# Substitutions in a nanobody against a Shewanella DUF1488 protein

The target was a DUF1488 domain-containing protein from Shewanella.

Target sequence: MNQNLIFGDDVTALESAVRFSAQQQGQVIQCLISFSSLTKLSSLLVTVNNAVTVFEQIRFDIEELAEKAIKDELFEDDGSILL

Starting nanobody, numbered sequentially along the chain: QVQLVESGGGLVQAGGSLRLSCAVSGRFFSLYNSGWFRQAPGKEREFVATISAIDDSTLYADSVKGRFTISRDTAKNMVFLQMNSLKIEDTALYYCAVGHHFSKAPLTSEERYEYWGQGTQVTVSS

In silico complex, binder last:
């Protein structure tokens, strides 16, 4: 049975991005979405103070983008996904 | 899944102007790099212009600099190419193309653009 990616609840605001994780067959994939990308998707100005709130409001869209990047194998050199 | 539909092509005299439009479906348009490419009969498709999703910066092929302007309207999911001072050598089928901002190919490369329209014909007559 093919499984979709599983996204974790560990959502953390960093200085200019939000970090979250995906899991594929037990392997953890670290994902980041920049405040710039969050701003463009949400149409809200994103700062460290509201980043997690905005992320949660549009989580489904962000997970869809991450799934696409993972499916297309667009990993950074360190194995992470940068959106 | 992403649909692109170009319009605005046609026959125009040399020295004239045309504006091409491209309607792009989907809710991720604000994060797409958008570009125009063109293909004359018997030639390879070539880069014309691109506008970056990140900062709206633009790049142009040397052959069109100063004459063509790419722009976009993210509220309407539209990409435009304003073509001024048209030359006979600009005759080609013009394609709109978009790709996710996280793609890694160069912005002038066809590989950077995942989704393509069917093209709109521009014919420049003397």
């Amino acid at each position: 049975m093919n499984q979709n990616l599983i996204f974790g609840d560990d959502v953390t605001a960093l200085e200019s991005a939000v970090r979250f994780s995906a899991q594929q067959q037990g392997q953890v994939i670290q994902c980041l979405i920049s405040f710039s990308s969050l701003t463009k998707l949400s149409s809200l100005l994103v700062t460290v103070n509201n980043a997690v709130t905005v992320f949660e409001q549009i989580r489904f869209d962000i997970e869809e983008l991450a799934e696409k990047a993972i499916k297309d194998e667009l990993f950074e050199d360190d194995g992470s996904i940068l959106l | 899944q992403v649909q692109l539909v170009e319009s605005g092509g046609g026959l125009v005299q040399a020295g004239g102007s045309l504006r091409l439009s491209c309607a792009v479906s989907g809710r991720f348009f604000s994060l797409y790099n958008s570009g125009w490419f063109r293909q004359a009969p018997g030639k390879e498709r070539e880069f014309v212009a691109t506008i970056s999703a990140i900062d709206d910066s633009t790049l142009y092929a040397d052959s069109v600099k100063g004459r063509f302007t790419i722009s976009r309207d993210t509220a309407k999911n539209m990409v435009f190419l304003q073509m001024n001072s048209l030359k006979i050598e600009d005759t080609a089928l013009y394609y709109c193309a978009v790709g996710h901002h996280f793609s890694k190919a160069p912005l002038t490369s066809e590989e950077r653009y995942e989704y393509w329209g069917q093209g709109t014909q521009v014919t420049v007559s003397s």

All structures and binding effects here are model predictions, so experiments might show otherwise.

## F28L, S30D, L31E and A53L

The predicted binding outlook for F28L, S30D, L31E and A53L was strongly negative against the starting design, the first incumbent (the best design so far). In CDR1, Phe28 had rested against target Leu41, Asp61, Glu64 and Leu65, and Leu31 against target Ser37, Lys40 and Leu41. Binder Ser30 and the backbone of CDR2's Ala53 had hydrogen-bonded with target Lys40.

The variant could not be placed reliably, so its contacts were unknown. Removing a ring and bringing charge near the target's leucines may have spoiled a hydrophobic patch.

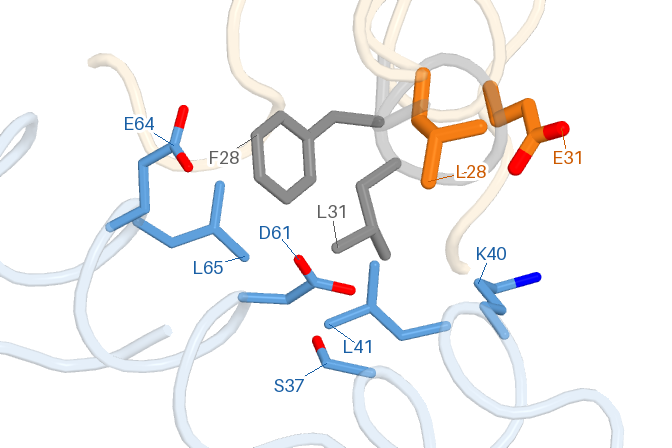
F28L and L31E are overlaid on the earlier pose, with old side chains gray, new ones orange, and target residues, including Lys40, Leu41 and Leu65, blue. Throughout, dashed lines are the polar contacts of just the one model drawn; the text counts only contacts that most of the models share.

## F28H, S30I, I54V and F102I

With F28H, S30I, I54V and F102I, modelled binding came out far weaker than for the incumbent. Binder Ser30 and Ile54 had hydrogen-bonded with target Lys40, while Phe102 in CDR3 had covered target Lys68, Ala69, Leu74 and Leu83. No dependable pose emerged. Exchanging two interface phenylalanines for a polar ring and a smaller branched chain plausibly cost packing, though no single substitution could be blamed.

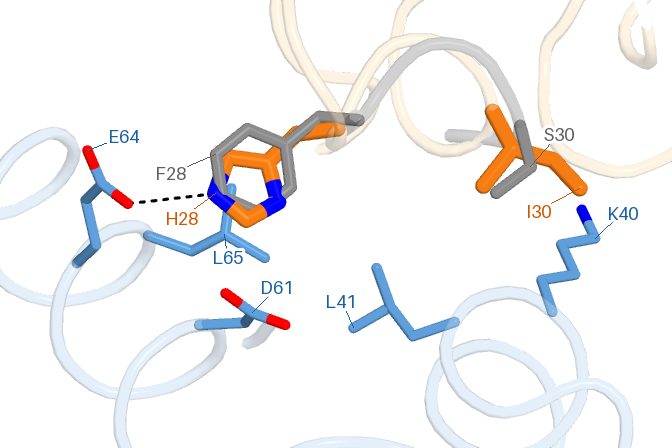
F28H and S30I are shown with target Lys40, Leu41, Asp61, Glu64 and Leu65.

## F28I and A53M

Relative to the incumbent, F28I with A53M was predicted to be highly detrimental to binding. The complex was again too uncertain to read. Binder Ala53 had reached target Lys40 through its backbone, which methionine could also supply, whereas isoleucine lacks the broad, flat face of binder Phe28. That made position 28 the likelier cause, without isolating it.

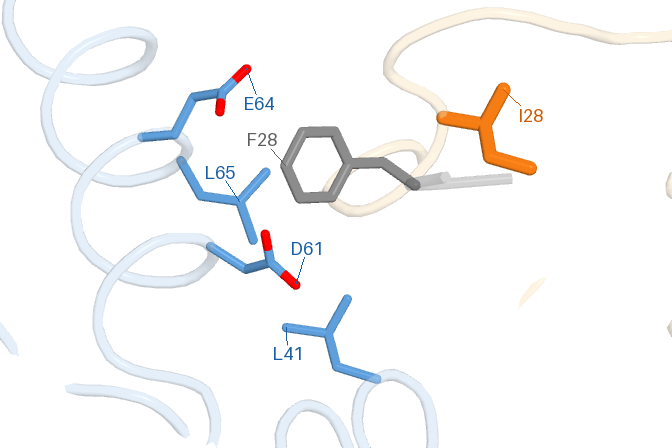
F28I is overlaid on the earlier pose beside target Leu41, Asp61, Glu64 and Leu65.

## R27A and A53D

For R27A with A53D, the computed binding outlook was strongly negative. Arg27 in CDR1 had formed salt bridges with Asp61 and Glu64, about a turn apart on a target helix. The variant had no trustworthy pose, but alanine can offer those acids no countercharge. The new aspartate in CDR2 may also have contributed.

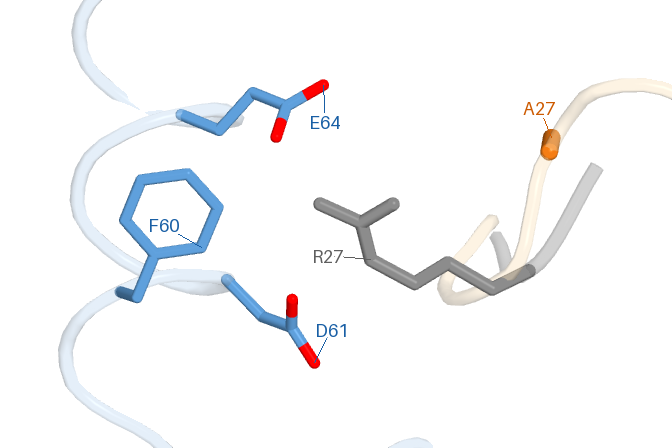
R27A is overlaid on the earlier pose near target Phe60, Asp61 and Glu64.

## S30W and K104F

With S30W and K104F, predicted binding came out much weaker than for the incumbent. Binder Ser30 had sat against target Lys40, and Lys104 in CDR3 had lain along target Leu74 while pairing with target Glu76. No reliable arrangement was found for the variant. Tryptophan may have been too bulky for the serine's place, and phenylalanine could not preserve the salt bridge.

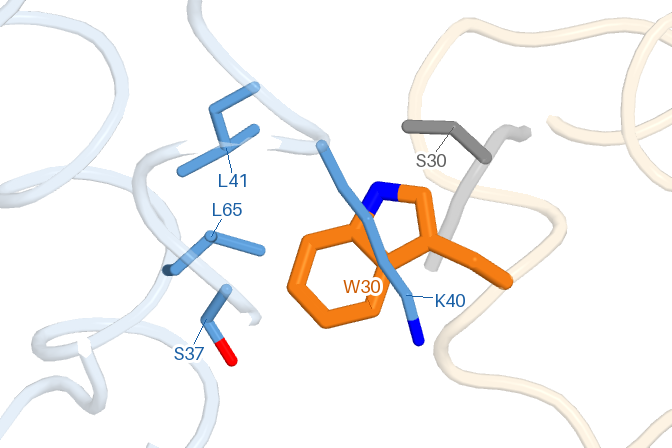
S30W is shown with target Ser37, Lys40, Leu41 and Leu65.

## I54D and K104R

I54D with K104R was expected to be roughly neutral for binding relative to the incumbent. Binder Asp54 kept the backbone hydrogen bond to target Lys40 and added a salt bridge to it. Binder Arg104 retained the lysine's contacts and gained hydrogen bonds to the backbone of target Leu74 and Phe75.

Extra polar contacts may bring little because the groups must give up water to make them. The starting design remained the incumbent.

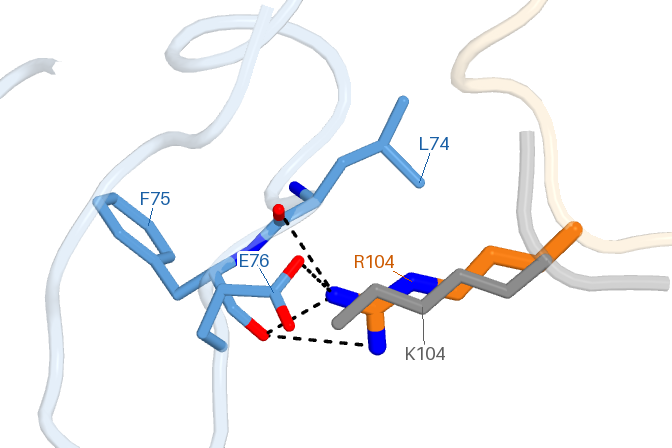
K104R is shown beside target Leu74, Phe75 and Glu76.

## A53W and I54D

The modelled binding outlook for A53W with I54D was positive. Where binder Ala53 had offered a backbone hydrogen bond to target Lys40, Trp53 spread across Ser36, Ser37 and Lys40 of that helix. Binder Asp54 kept its backbone bond, this time without a salt bridge.

The surface covered by the large indole ring seemed the likeliest source of the gain, although A53W was not tested alone. Both substitutions were carried forward.

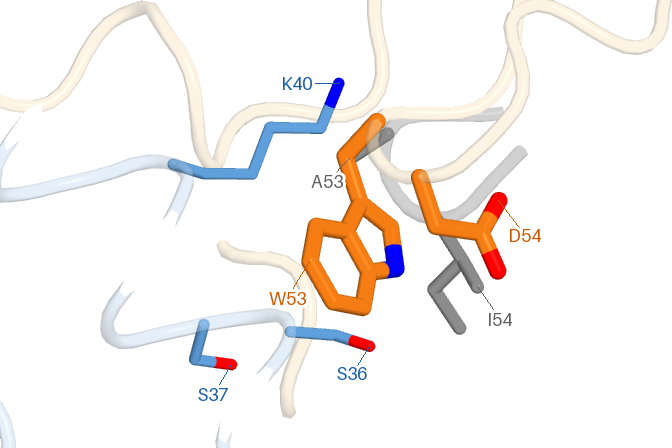
A53W and I54D are shown with target Ser36, Ser37 and Lys40.

## H100F

With H100F, computed binding came out stronger than for the incumbent. His100 in CDR3 had leaned on target Lys68, and Phe100 reached target Leu65 as well. A nonpolar ring probably suited the leucine and the lysine's hydrocarbon stem better than histidine did. Binder Leu31 lost contact with target Lys40 and Leu41, and binder Phe102 with target Lys68, but H100F joined the incumbent nonetheless.

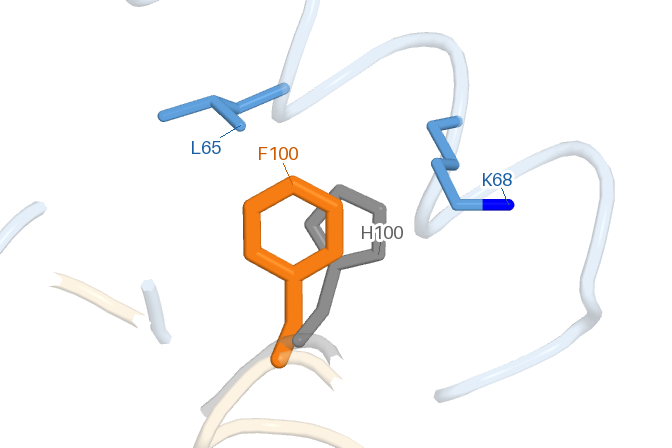
H100F is shown against target Leu65 and Lys68.

## R27K and S30A

Relative to the incumbent, R27K with S30A was predicted to benefit binding. Binder Lys27 preserved the arginine's salt bridges to target Asp61 and Glu64. Binder Ala30 stayed against target Lys40 but gave up the serine's hydrogen bond to its backbone. These contacts did not explain the gain, though they suggested that the hydroxyl was dispensable. Both substitutions were kept.

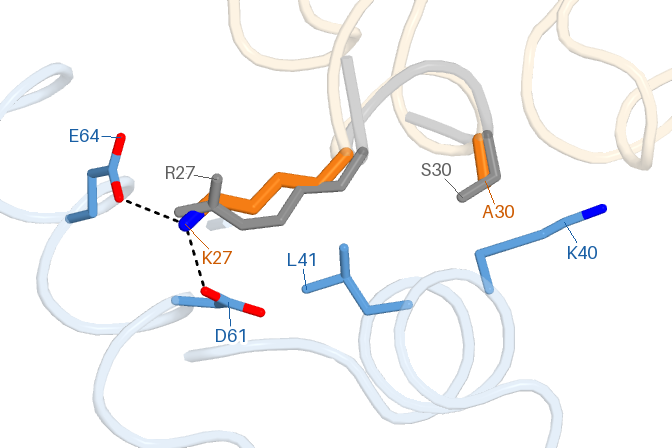
R27K and S30A are shown with target Lys40, Leu41, Asp61 and Glu64.

## S52R and T108Y

For S52R with T108Y, the predicted binding outlook was strongly negative. Neither Ser52 in CDR2 nor Thr108 in CDR3 had touched the target consistently, yet the variant had no credible pose. Direct contacts offered no explanation. One possibility was that a long, charged arginine disturbed the loop carrying binder Trp53.

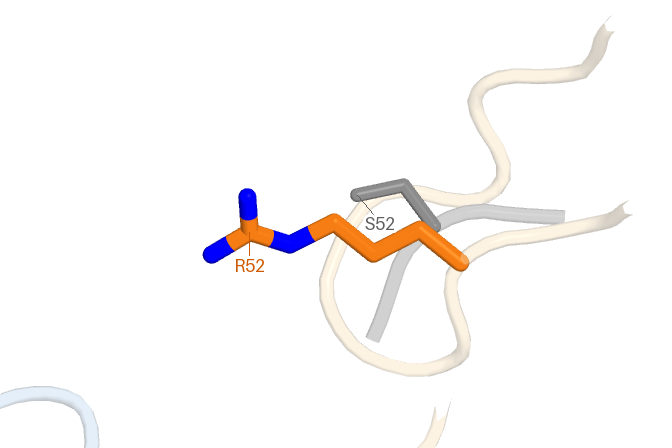
S52R is shown with no target residue near enough to be drawn.

## W53Q and F100L

With W53Q and F100L, modelled binding came out far weaker than for the incumbent. Binder Gln53 hydrogen-bonded to target Lys40 in place of the tryptophan's broad packing, while binder Leu100 still met target Leu65 and Lys68. Elsewhere, binder His101 lost a hydrogen bond to target Ser37, and binder Lys104 left target Leu74. The new polar bonds apparently could not compensate for the lost aromatic surface.

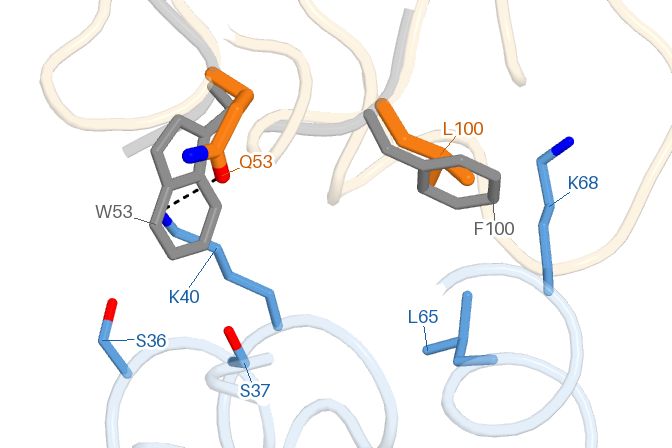
W53Q and F100L are shown with target Ser36, Ser37, Lys40, Leu65 and Lys68.

## L31Y and D54G

L31Y with D54G was expected to be very detrimental to binding relative to the incumbent. Binder Leu31 by then touched target Ser37 and Leu41. Tyr31 kept both, hydrogen-bonded to that serine and reached target Leu65. Binder Gly54 retained the backbone bond to target Lys40, but binder Ala30 lost contact with that lysine.

The added contacts were a poor guide here. Tyrosine may have displaced CDR1, or glycine may have loosened CDR2.

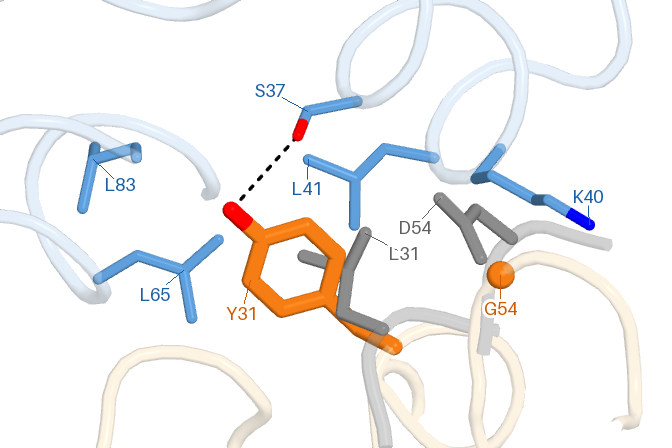
L31Y and D54G are shown with target Ser37, Lys40, Leu41, Leu65 and Leu83.

## N33D and S103R

The computed binding outlook for N33D with S103R was about neutral. Position 33 in CDR1 made no lasting target contact as either residue. In CDR3, Ser103 had grazed target Leu74, and Arg103 only brushed target Asp72 and Leu74. With no firm interaction gained or lost, a similar result was reasonable, and the incumbent stayed.

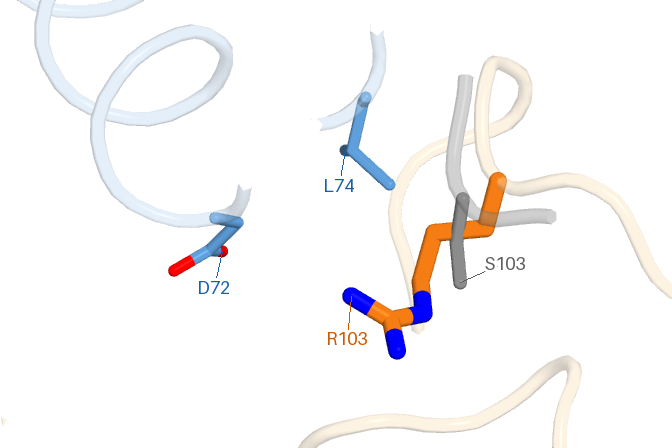
S103R is shown near target Asp72 and Leu74.

## K27N

With K27N, predicted binding came out much weaker than for the incumbent. Binder Lys27 had bridged to target Asp61 and Glu64, whereas the shorter, uncharged Asn27 merely skimmed target Leu41 and Asp61. Binder Phe100 also lost contact with target Lys68. As a lone substitution, this was good evidence that the acidic pair favored a long, positively charged partner.

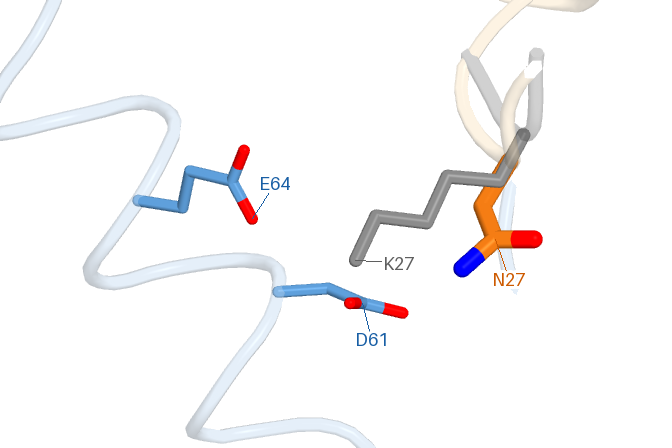
K27N is shown beside target Asp61 and Glu64.

## F102L

Relative to the incumbent, F102L was modelled as highly detrimental to binding. Binder Phe102 had spanned target Leu65, Ala69, Leu74 and Leu83. Leu102 touched target Leu74, Leu82 and Leu83, keeping to the loop and strand but losing the helix. Binder His101 also lost its bond to target Ser37, and binder Lys104 its contact with target Leu74. Hydrophobicity alone seemed insufficient, and the site probably needed the ring's size and shape.

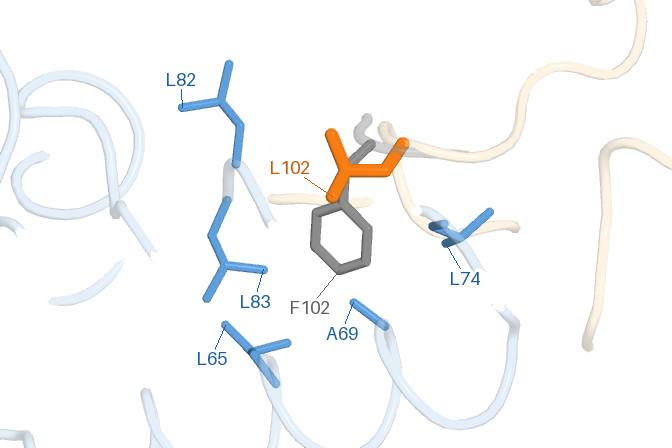
F102L is shown among target Leu65, Ala69, Leu74, Leu82 and Leu83.

## N33D, S103R, T108Y and R112Q

For N33D, S103R, T108Y and R112Q together, the predicted binding outlook was positive. Binder Arg103 formed a salt bridge with target Asp72, replacing the serine's glancing contact, while binder Lys104 came away from target Leu74. Binder positions 33, 108 and 112 had no persistent target contact before or after.

Since N33D with S103R had been neutral, the additional CDR3 substitutions seemed to matter, perhaps by repositioning the loop or changing its charge. Tolerance of T108Y here also pointed to S52R as the likelier problem in their earlier pairing. All four substitutions were carried forward.

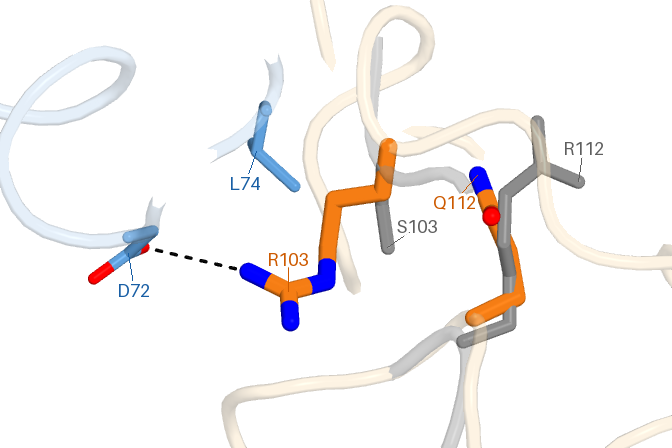
S103R and R112Q are shown with target Asp72 and Leu74.

## W53A, F100L, R103I and Y108S

With W53A, F100L, R103I and Y108S, computed binding came out weaker than for the incumbent. Binder Ala53 gave up the tryptophan's packing and scarcely reached target Lys40. Binder Ile103 traded the salt bridge with target Asp72 for a faint touch on target Leu74. Binder Leu100 kept the phenylalanine's partners, and position 108 still made no steady contact. Lost packing and charge pairing were both plausible causes, but could not be separated.

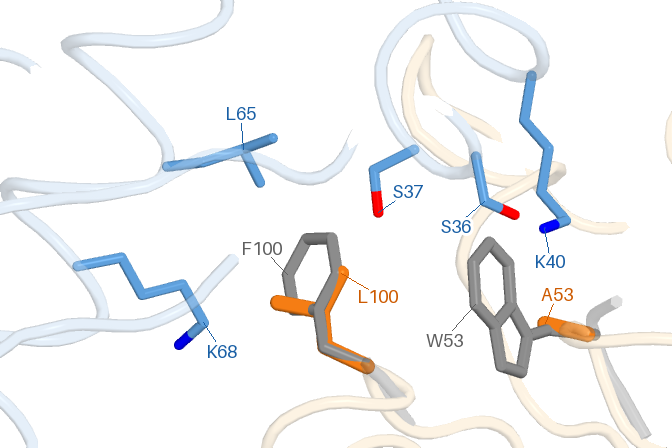
F100L and W53A are shown with target Ser36, Ser37, Lys40, Leu65 and Lys68.

## K27L and R103Y

K27L with R103Y was predicted to harm binding severely relative to the incumbent. Binder Lys27 had paired with target Asp61 and Glu64, and binder Arg103 with target Asp72. The variant could not be positioned with confidence, probably because neither uncharged replacement could sustain those salt bridges.

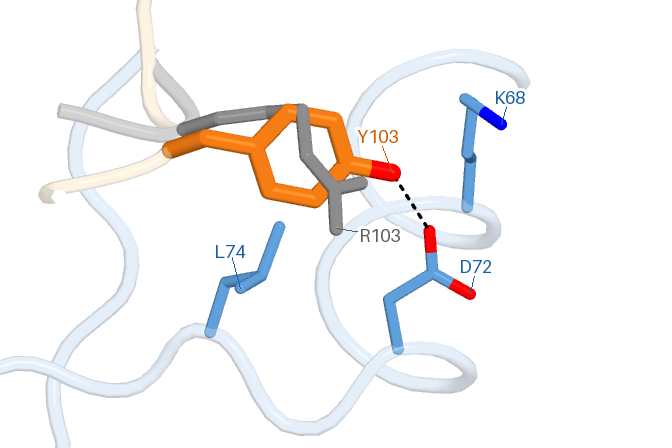
R103Y is shown near target Lys68, Asp72 and Leu74.

## K27W, F28I, R103F and Y115D

The modelled binding outlook for K27W, F28I, R103F and Y115D was strongly negative. The same positive charges were removed, along with the ring of binder Phe28, while Tyr115 in CDR3 had only grazed target Lys68. No convincing pose remained. The result fitted the earlier losses at binder positions 27 and 28 but said little about Y115D itself.

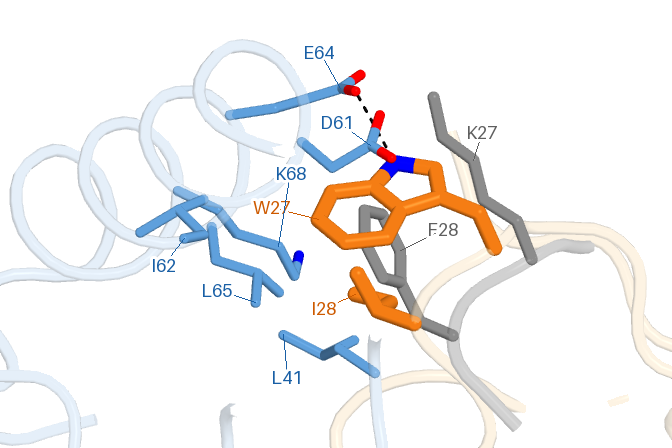
K27W and F28I are shown with target residues including Leu41, Asp61, Glu64 and Leu65.

## The final design

The best design overall carried R27K, S30A, N33D, A53W, I54D, H100F, S103R, T108Y and R112Q. It was predicted to bind far better than the starting nanobody, with a confidently modelled interface.

Final sequence: QVQLVESGGGLVQAGGSLRLSCAVSGKFFALYDSGWFRQAPGKEREFVATISWDDDSTLYADSVKGRFTISRDTAKNMVFLQMNSLKIEDTALYYCAVGFHFRKAPLYSEEQYEYWGQGTQVTVSS

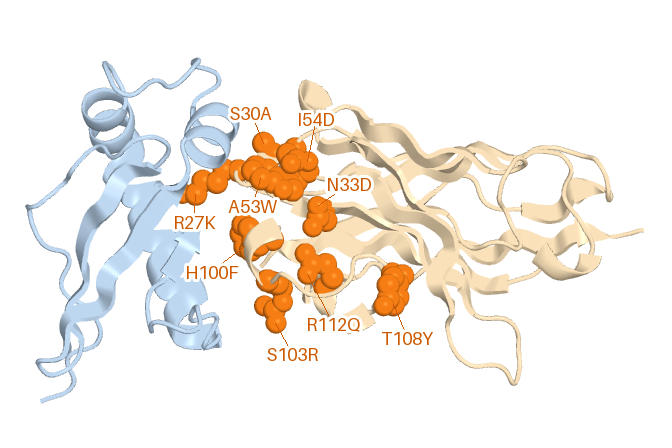
The whole final complex is shown with the target pale blue, the binder pale orange and the side chains that differ from the start as orange spheres.

## What this target wants from a binder

The predictions favored aromatic packing flanked by complementary charges. Binder Phe28, Phe100 and Phe102 gathered around target Leu65, with Phe28 extending to target Leu41 and Phe102 to target Ala69, Leu74 and Leu83. Binder Trp53 covered target Ser36, Ser37 and Lys40. That helix also met the binder's small Ala30, aliphatic Leu31, and hydrogen bonds from His101 and the Asp54 backbone.

Around this core, the favored design placed long, positive side chains at binder position 27 for target Asp61 and Glu64, at 103 for target Asp72, and at 104 for target Glu76. Binder Glu114 paired with target Lys68. The benefit of binder Arg103, if any, appeared only alongside other CDR3 changes.

The clearest things to avoid, each predicted from a single substitution, were losing the positive charge at binder position 27 and the ring at 102. Combined substitutions also argued, less directly, against replacing binder Phe28, shrinking Trp53 or Phe100, changing Leu31 to a charged or larger residue, and adding bulk at 30 or 52. Extra hydrogen bonds did not reliably improve predicted binding.